Mutating a nanobody against lambda Cro

An aspartate on a helix of Cro, the DNA-binding regulatory protein of Escherichia phage lambda, stood out at this site. It had two lysines for neighbours, and the surface continued across aromatic side chains to a pair of strands joined by a short turn.

Target sequence: MEQRITLKDYAMRFGQTKTAKDLGVYQSAINKAIHAGRKIFLTINADGSVYAEEVKPFPSNKKTTA

Starting nanobody (VHH): QWQLVESGGGLVQAGGSLRLSCTASGFTASDYSAAWYRQTAGNEREWVAFILVSGFQDYAKSVKGRFTISRDNAKNTVYLQMNSLKPEDTAVYYCATRRPTPFGRRERHWGQGTPVTVSS

All structures and binding outcomes here were computed, not measured. Numbering runs sequentially along each chain and follows no antibody scheme.

At the start, the binder's CDR2 met that aspartate, Cro Asp22, through Leu52, Val53 and Ser54. On the flanks, binder Trp47 hydrogen-bonded to the backbone of Cro Ala46, while binder Asp31 and Arg98 formed salt bridges with Cro Lys21 and Asp47, respectively. Each mutant was built on the best design so far, the working design.

Predicted binding after p.Phe103Pro was on par with that of the working design, which stayed unchanged. This CDR3 phenylalanine had no lasting contact with Cro, so there may have been little to lose.

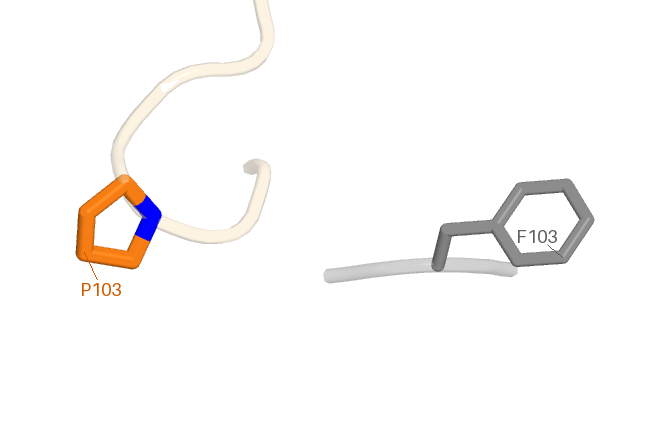
Close-up of p.Phe103Pro with the old binder laid onto the new pose, the old side chain gray and the new orange, and no target residue (blue elsewhere) near enough to draw. The close-ups each come from a single predicted structure, whose polar contacts are dashed; the text follows the consensus of the predictions, so the two can differ.

The p.Val53Tyr mutant behaved in the model as an equivalent binder and was not kept. Val53 had rested against Cro Lys18, Lys21 and Asp22, with its backbone hydrogen-bonded to Asp22. The tyrosine could not be placed reliably, but a larger neutral side chain seemed tolerable.

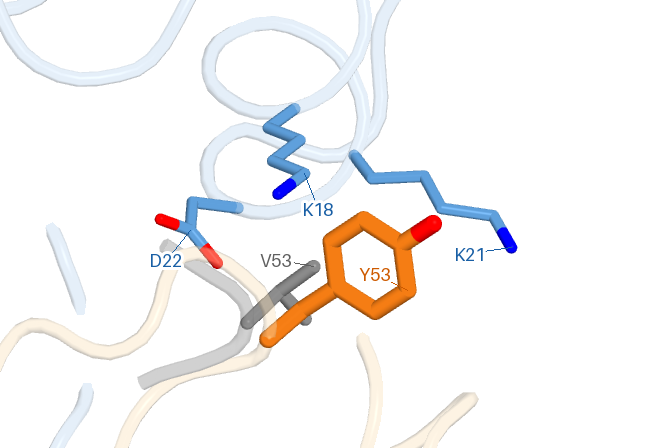
Binder p.Val53Tyr beside Cro Lys18, Lys21 and Asp22.

Following p.Phe56Tyr, the binder was expected to hold Cro about as tightly as before, so Phe56 stayed. Its ring, in CDR2, lay against Cro Gln3, Phe14 and Ile44. Tyrosine retains that ring, which may explain the tie, though its pose was uncertain.

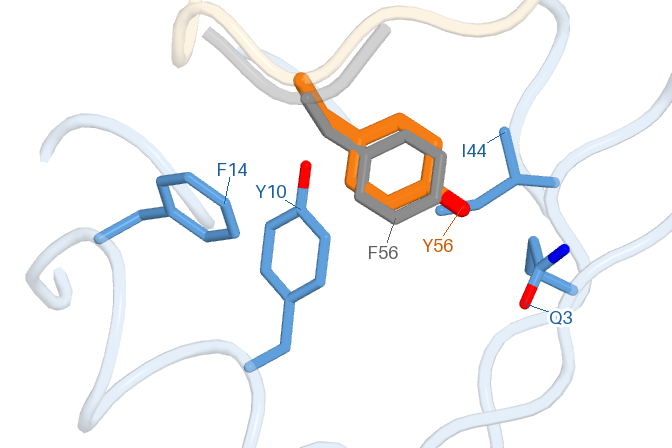
Binder p.Phe56Tyr with Cro Gln3, Tyr10, Phe14 and Ile44.

The bottom line on p.Asp58Leu was poorer predicted binding, and it was dropped. Asp58 in CDR2 had hydrogen-bonded to Cro Gln3. A leucine side chain cannot do that, a plausible cost, although there was no dependable structure to check.

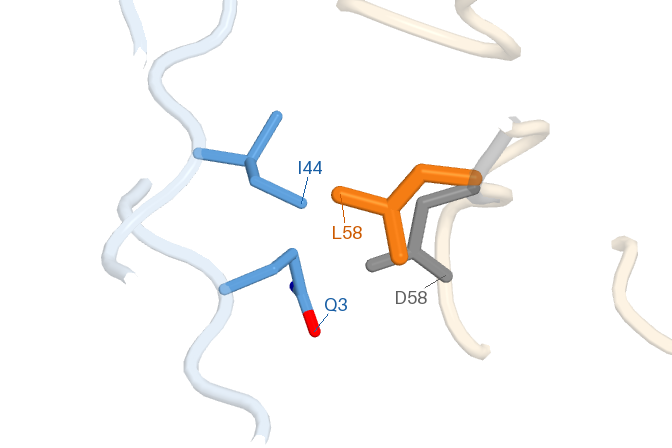
Binder p.Asp58Leu near Cro Gln3 and Ile44, with the old binder overlaid on the new pose.

The binder with p.Asp58Ser roughly matched the working design in the prediction and did not replace it. Whether the hydroxyl reached Cro Gln3 was unresolved, but the negative charge at this position appeared dispensable.

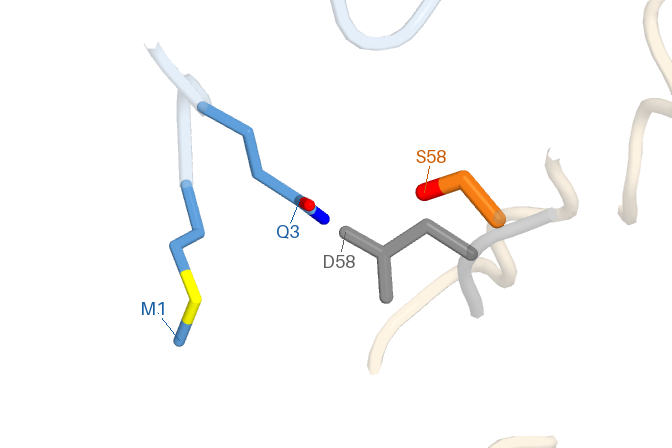
Binder p.Asp58Ser with Cro Met1 and Gln3.

With p.Val53His, p.Asp58His and p.Arg98Gln in place, the modelled binder appeared to underperform the working design. The original residues had touched Cro's helix, Gln3, and Asp47 and Ser49, respectively. Neutral glutamine cannot keep the Asp47 salt bridge, but with simultaneous changes and no clear pose, the blame could not be assigned. None was kept.

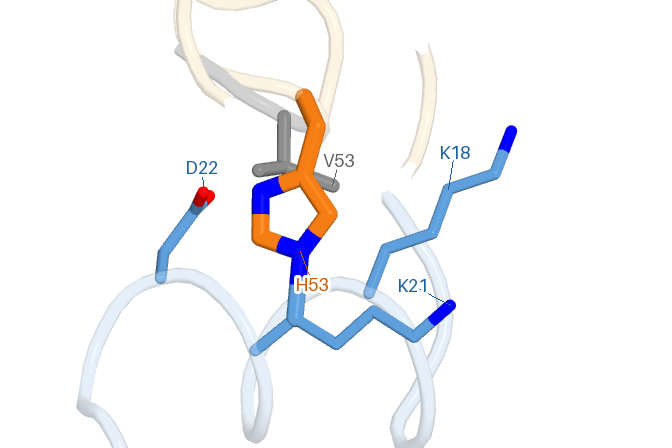
Binder p.Val53His beside Cro Lys18, Lys21 and Asp22.

Computed binding after p.Asp58Arg and p.Phe103Pro was level with that of the working design. Arg58 traded the hydrogen bond to Cro Gln3 for bonds to the backbone of Glu2 and Ile44, and leaned on Gln3 and Ile44. Pro103 found no regular partner. Binder Arg106 gained hydrogen bonds to the backbone of Cro Asp22 and Leu23, as did binder Arg108 to that of Asp47, while binder Phe56 lost touch with Gln3. The new bonds brought no clear net benefit, and the pair was set aside.

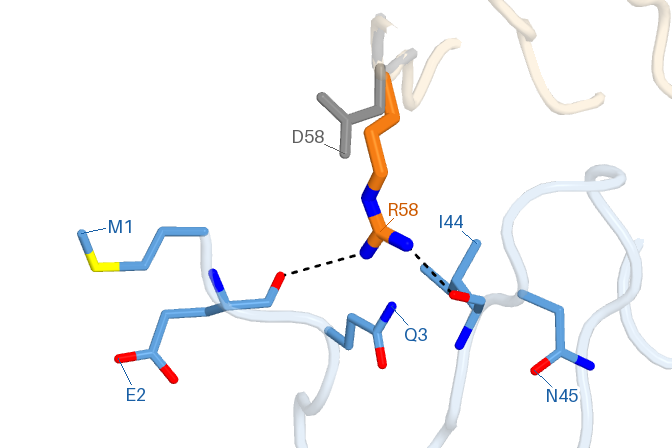
Binder p.Asp58Arg among Cro Met1, Glu2, Gln3, Ile44 and Asn45.

The p.Val53Asp mutant behaved as a compromised binder in the calculation and was discarded. Its geometry was uncertain, but valine had sat against Cro Asp22. A carboxylate there might repel that residue and give up nonpolar contact with the neighbouring lysines' carbon chains.

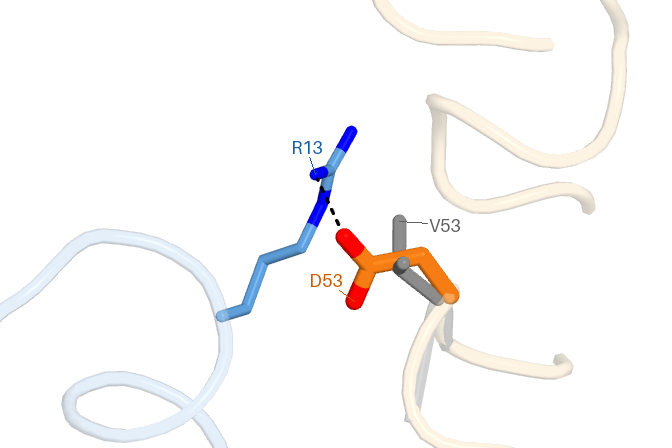
Binder p.Val53Asp and Cro Arg13, with the old binder superimposed on the new pose.

Following p.Asp31Tyr and p.Val53Arg, the binder was predicted to hold Cro less tightly, and neither was retained. The first removed the CDR1 charge that paired with Cro Lys21, and the second put a positive charge where valine had met Lys18 and Lys21. Either could have hurt, and no trustworthy pose emerged.

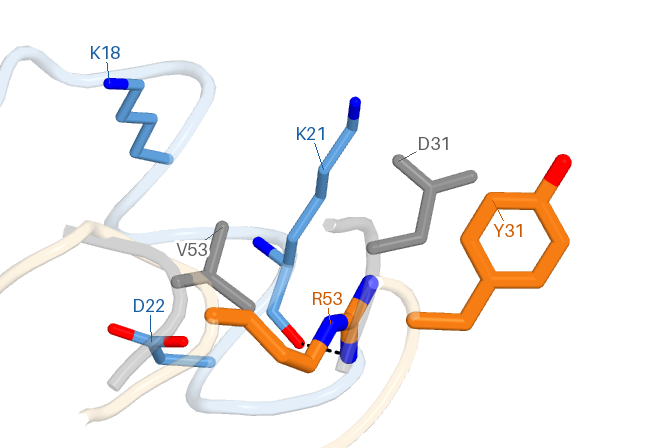
Binder p.Val53Arg and p.Asp31Tyr with Cro Lys18, Lys21 and Asp22.

For p.Leu52Arg, the verdict was poorer modelled binding, so Leu52 remained. It had nestled among Cro Asp22, Ile44, Gly48 and Val50, between helix and strands. Arginine had no settled placement, and this largely nonpolar spot probably suited a long charged side chain badly, despite the nearby aspartate.

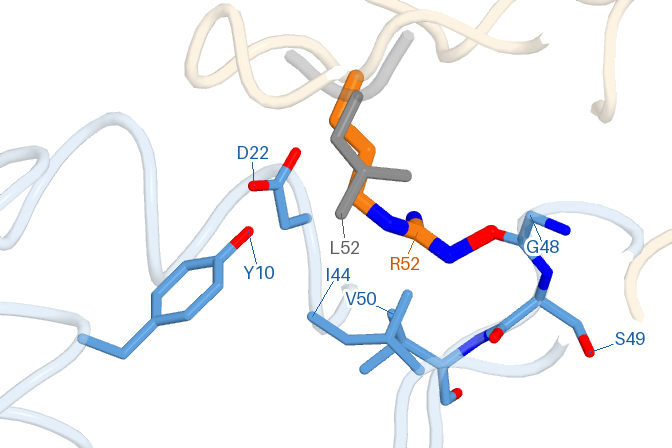
Binder p.Leu52Arg among Cro Tyr10, Asp22, Ile44, Gly48, Ser49 and Val50.

The binder with p.Asp58Thr was predicted to underperform the working design and was dropped. The bond to Cro Gln3 may have been lost, but the pose was unreliable, and the contacts did not explain why threonine fared worse than serine.

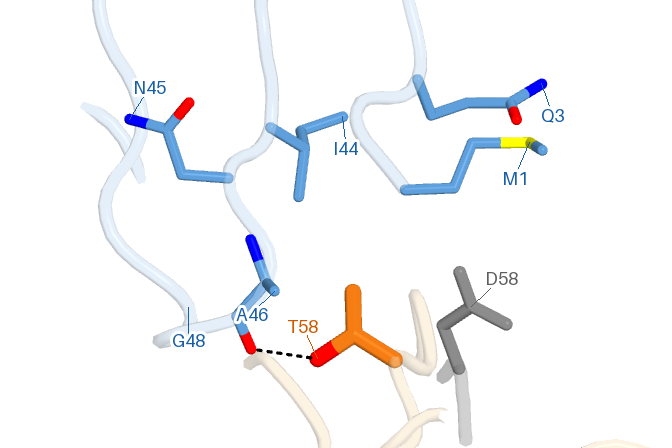
Binder p.Asp58Thr with Cro residues including Met1, Gln3 and Ile44.

With p.Asp31Tyr and p.Ser54Leu in place, the binder appeared weaker in the model, and both were rejected. Ser54 had hydrogen-bonded to Cro Tyr10 and Asp22 and touched Phe14. Leucine is bulkier and lacks the hydroxyl, but the Lys21 salt bridge was sacrificed too. The mutant's structure was uncertain, and the effects could not be separated.

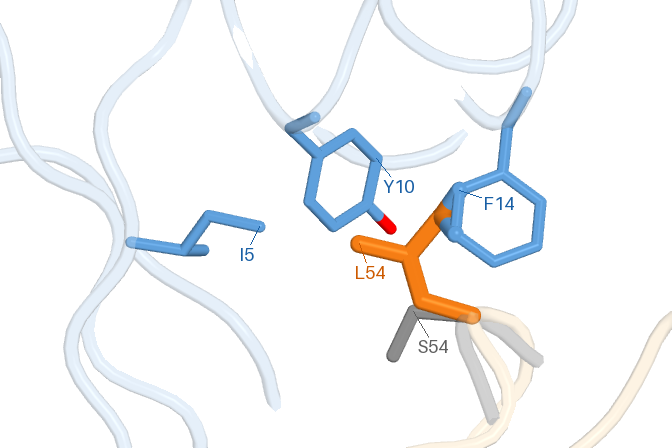
Binder p.Ser54Leu near Cro Ile5, Tyr10 and Phe14, with the old binder overlaid on the new pose.

Predicted binding after p.Ser33Tyr, p.Ser54Lys and p.Phe56Leu was worse than that of the working design, which remained the starting sequence. Ser33 in CDR1 had only grazed Cro Gly48, whereas the other changes removed the hydroxyl serving Cro Tyr10 and Asp22 and the ring against Phe14 and Ile44. Crowding and lost contacts were both plausible, with no firm pose to decide between them.

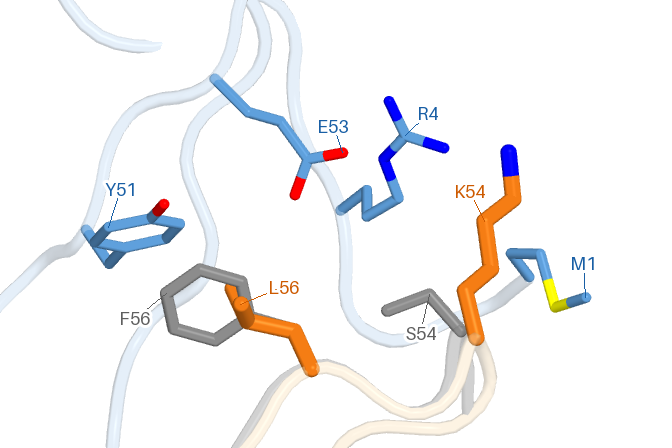
Binder p.Ser54Lys and p.Phe56Leu with Cro Met1, Arg4, Tyr51 and Glu53, the old binder laid onto the new pose.

The mutant combining p.Ala29Leu and p.Asp58Arg behaved as a slightly improved binder in the model and became the working design. Position 29 in CDR1 had no persistent contact before or after. Arg58 exchanged the bond to Cro Gln3 for hydrogen bonds to the backbone of Met1 and Ile44. Arginine's reach and donor groups suit exposed carbonyls, but it had only tied alongside p.Phe103Pro, so it could not take sole credit.

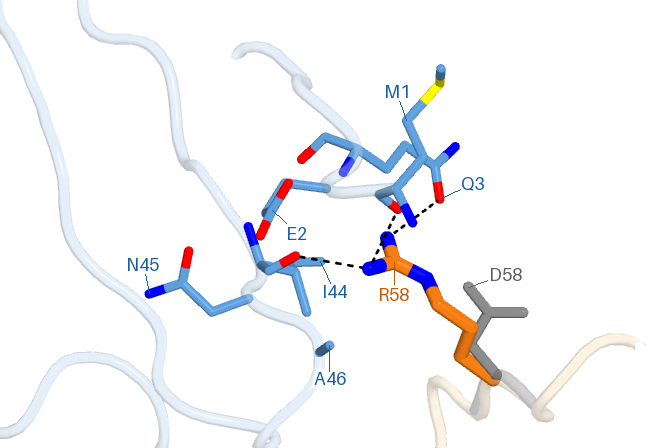
Binder p.Asp58Arg with Cro Met1, Glu2, Gln3, Ile44, Asn45 and Ala46.

Following p.Asp31Gln, p.Phe50Ser and p.Leu52Asn, the binder was expected to bind far less tightly, and all were discarded. Phe50 in CDR2 had covered Cro Ile44, Ala46, Asp47 and Gly48, next to the patch under binder Leu52. Making both polar probably stripped away hydrophobic packing while the Lys21 salt bridge also went, though no reliable structure confirmed this.

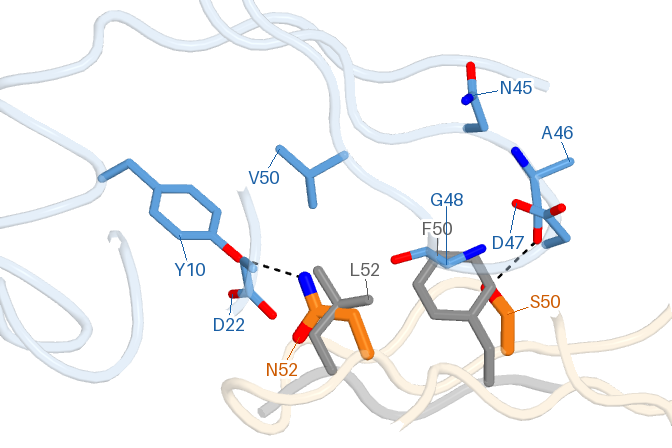
Binder p.Leu52Asn and p.Phe50Ser with Cro residues including Asp22, Ala46, Gly48 and Val50.

The upshot of p.Val53Ile, p.Thr101Gly and p.Phe103Pro was improved predicted binding, and all three entered the working design. Ile53 kept the backbone bond to Cro Asp22 but packed only against Lys21. In CDR3, positions 101 and 103 had lacked stable contacts. Now Gly101 made backbone-to-backbone hydrogen bonds with Cro Asp22 and Val50, and Pro103 lay against Ser49 and Tyr51.

Binder Pro100 also reached Cro Asp22, and binder Ser54 shifted its packing from Tyr10 to Lys18. The Asp31 salt bridge to Cro Lys21 disappeared, as did Leu52's contact with Cro Val50. Glycine's flexibility may have let the loop settle onto the target, since the proline alone had not helped, but this remained an inference.

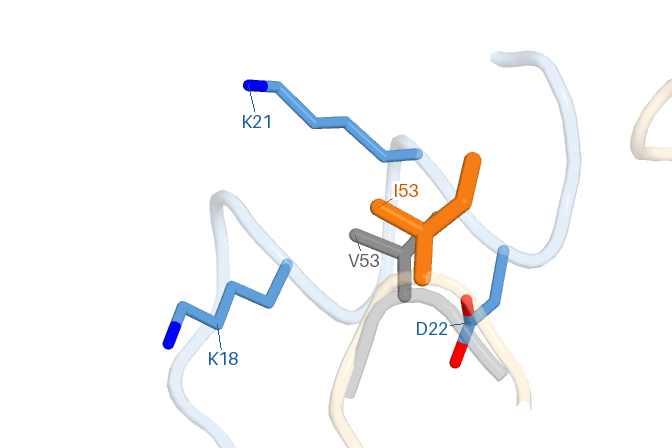
Binder p.Val53Ile beside Cro Lys18, Lys21 and Asp22.

The binder with p.Gln57Thr matched the working design in computed binding and was not adopted. Neither residue at this CDR2 position engaged Cro consistently, and binder Ser54 lost its contact with Cro Lys18 at no evident cost.

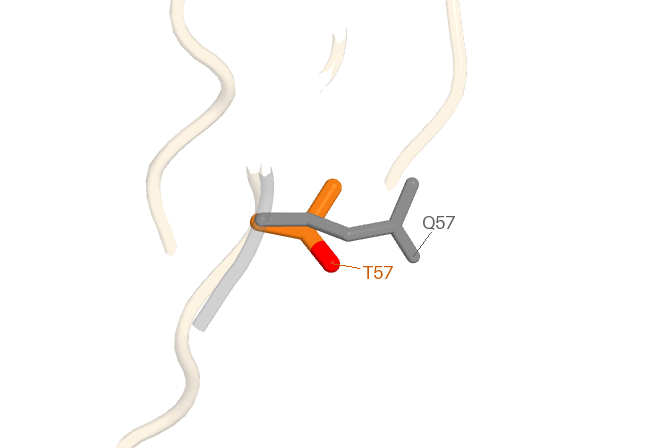
Binder p.Gln57Thr, with no Cro residue close enough to draw.

With p.Phe50Leu in place, the modelled binder appeared to outbind the working design by a wide margin, and the mutation was kept. Phenylalanine had touched Cro Ile44, Asn45, Ala46 and Gly48, whereas leucine touched only Gly48. Binder Gly101 also lost its bond to Cro Asp22. These losses did not explain the gain. Perhaps a smaller, still hydrophobic side chain fitted the turn with less strain.

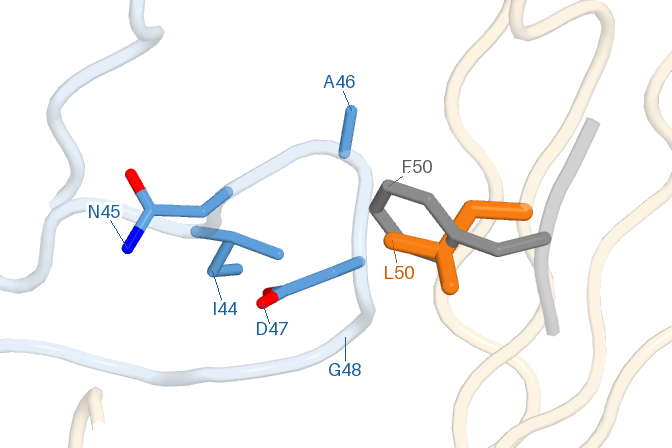
Binder p.Phe50Leu facing Cro Ile44 through Gly48.

The best design overall carried p.Ala29Leu, p.Phe50Leu, p.Val53Ile, p.Asp58Arg, p.Thr101Gly and p.Phe103Pro. It was predicted to bind far better than the start, with moderate confidence in its interface.

Final sequence: QWQLVESGGGLVQAGGSLRLSCTASGFTLSDYSAAWYRQTAGNEREWVALILISGFQRYAKSVKGRFTISRDNAKNTVYLQMNSLKPEDTAVYYCATRRPGPPGRRERHWGQGTPVTVSS

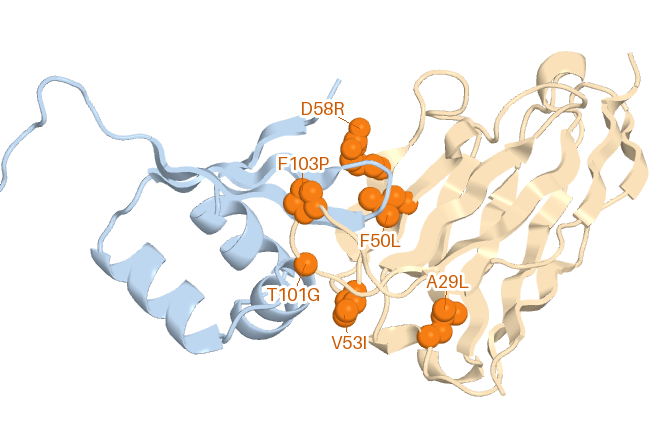
The whole final complex, with Cro pale blue, the binder pale orange and side chains that differ from the start as orange spheres.

The predictions favored a hydrophobic CDR2 core, with binder Leu50 on Cro Gly48, Leu52 between Cro Asp22 and Ile44, and an aromatic residue at 56 against Cro Tyr10, Phe14 and Ile44. Leu50 was the only gain traced to a single mutation. Beside the helix, they favored a neutral residue such as isoleucine at binder position 53 and the small Ser54, hydrogen-bonded to Cro Tyr10 and Asp22.

Around that core, the preferred model had Trp47 on Cro Ala46, Arg58 paired with Cro Glu2 and the Ile44 backbone, and Arg98 paired with Cro Asp47. Compact CDR3 residues completed it, with Pro100 against Cro Lys21 and Asp22, Gly101 bonded to Cro Val50, and Pro103 against Cro Ser49 and Tyr51. The predictions argued against arginine at binder position 52, aspartate at 53, and leucine or threonine at 58. From combined mutants only, they also cautioned against bulky replacements for Ser54 and against making positions 50 and 52 polar.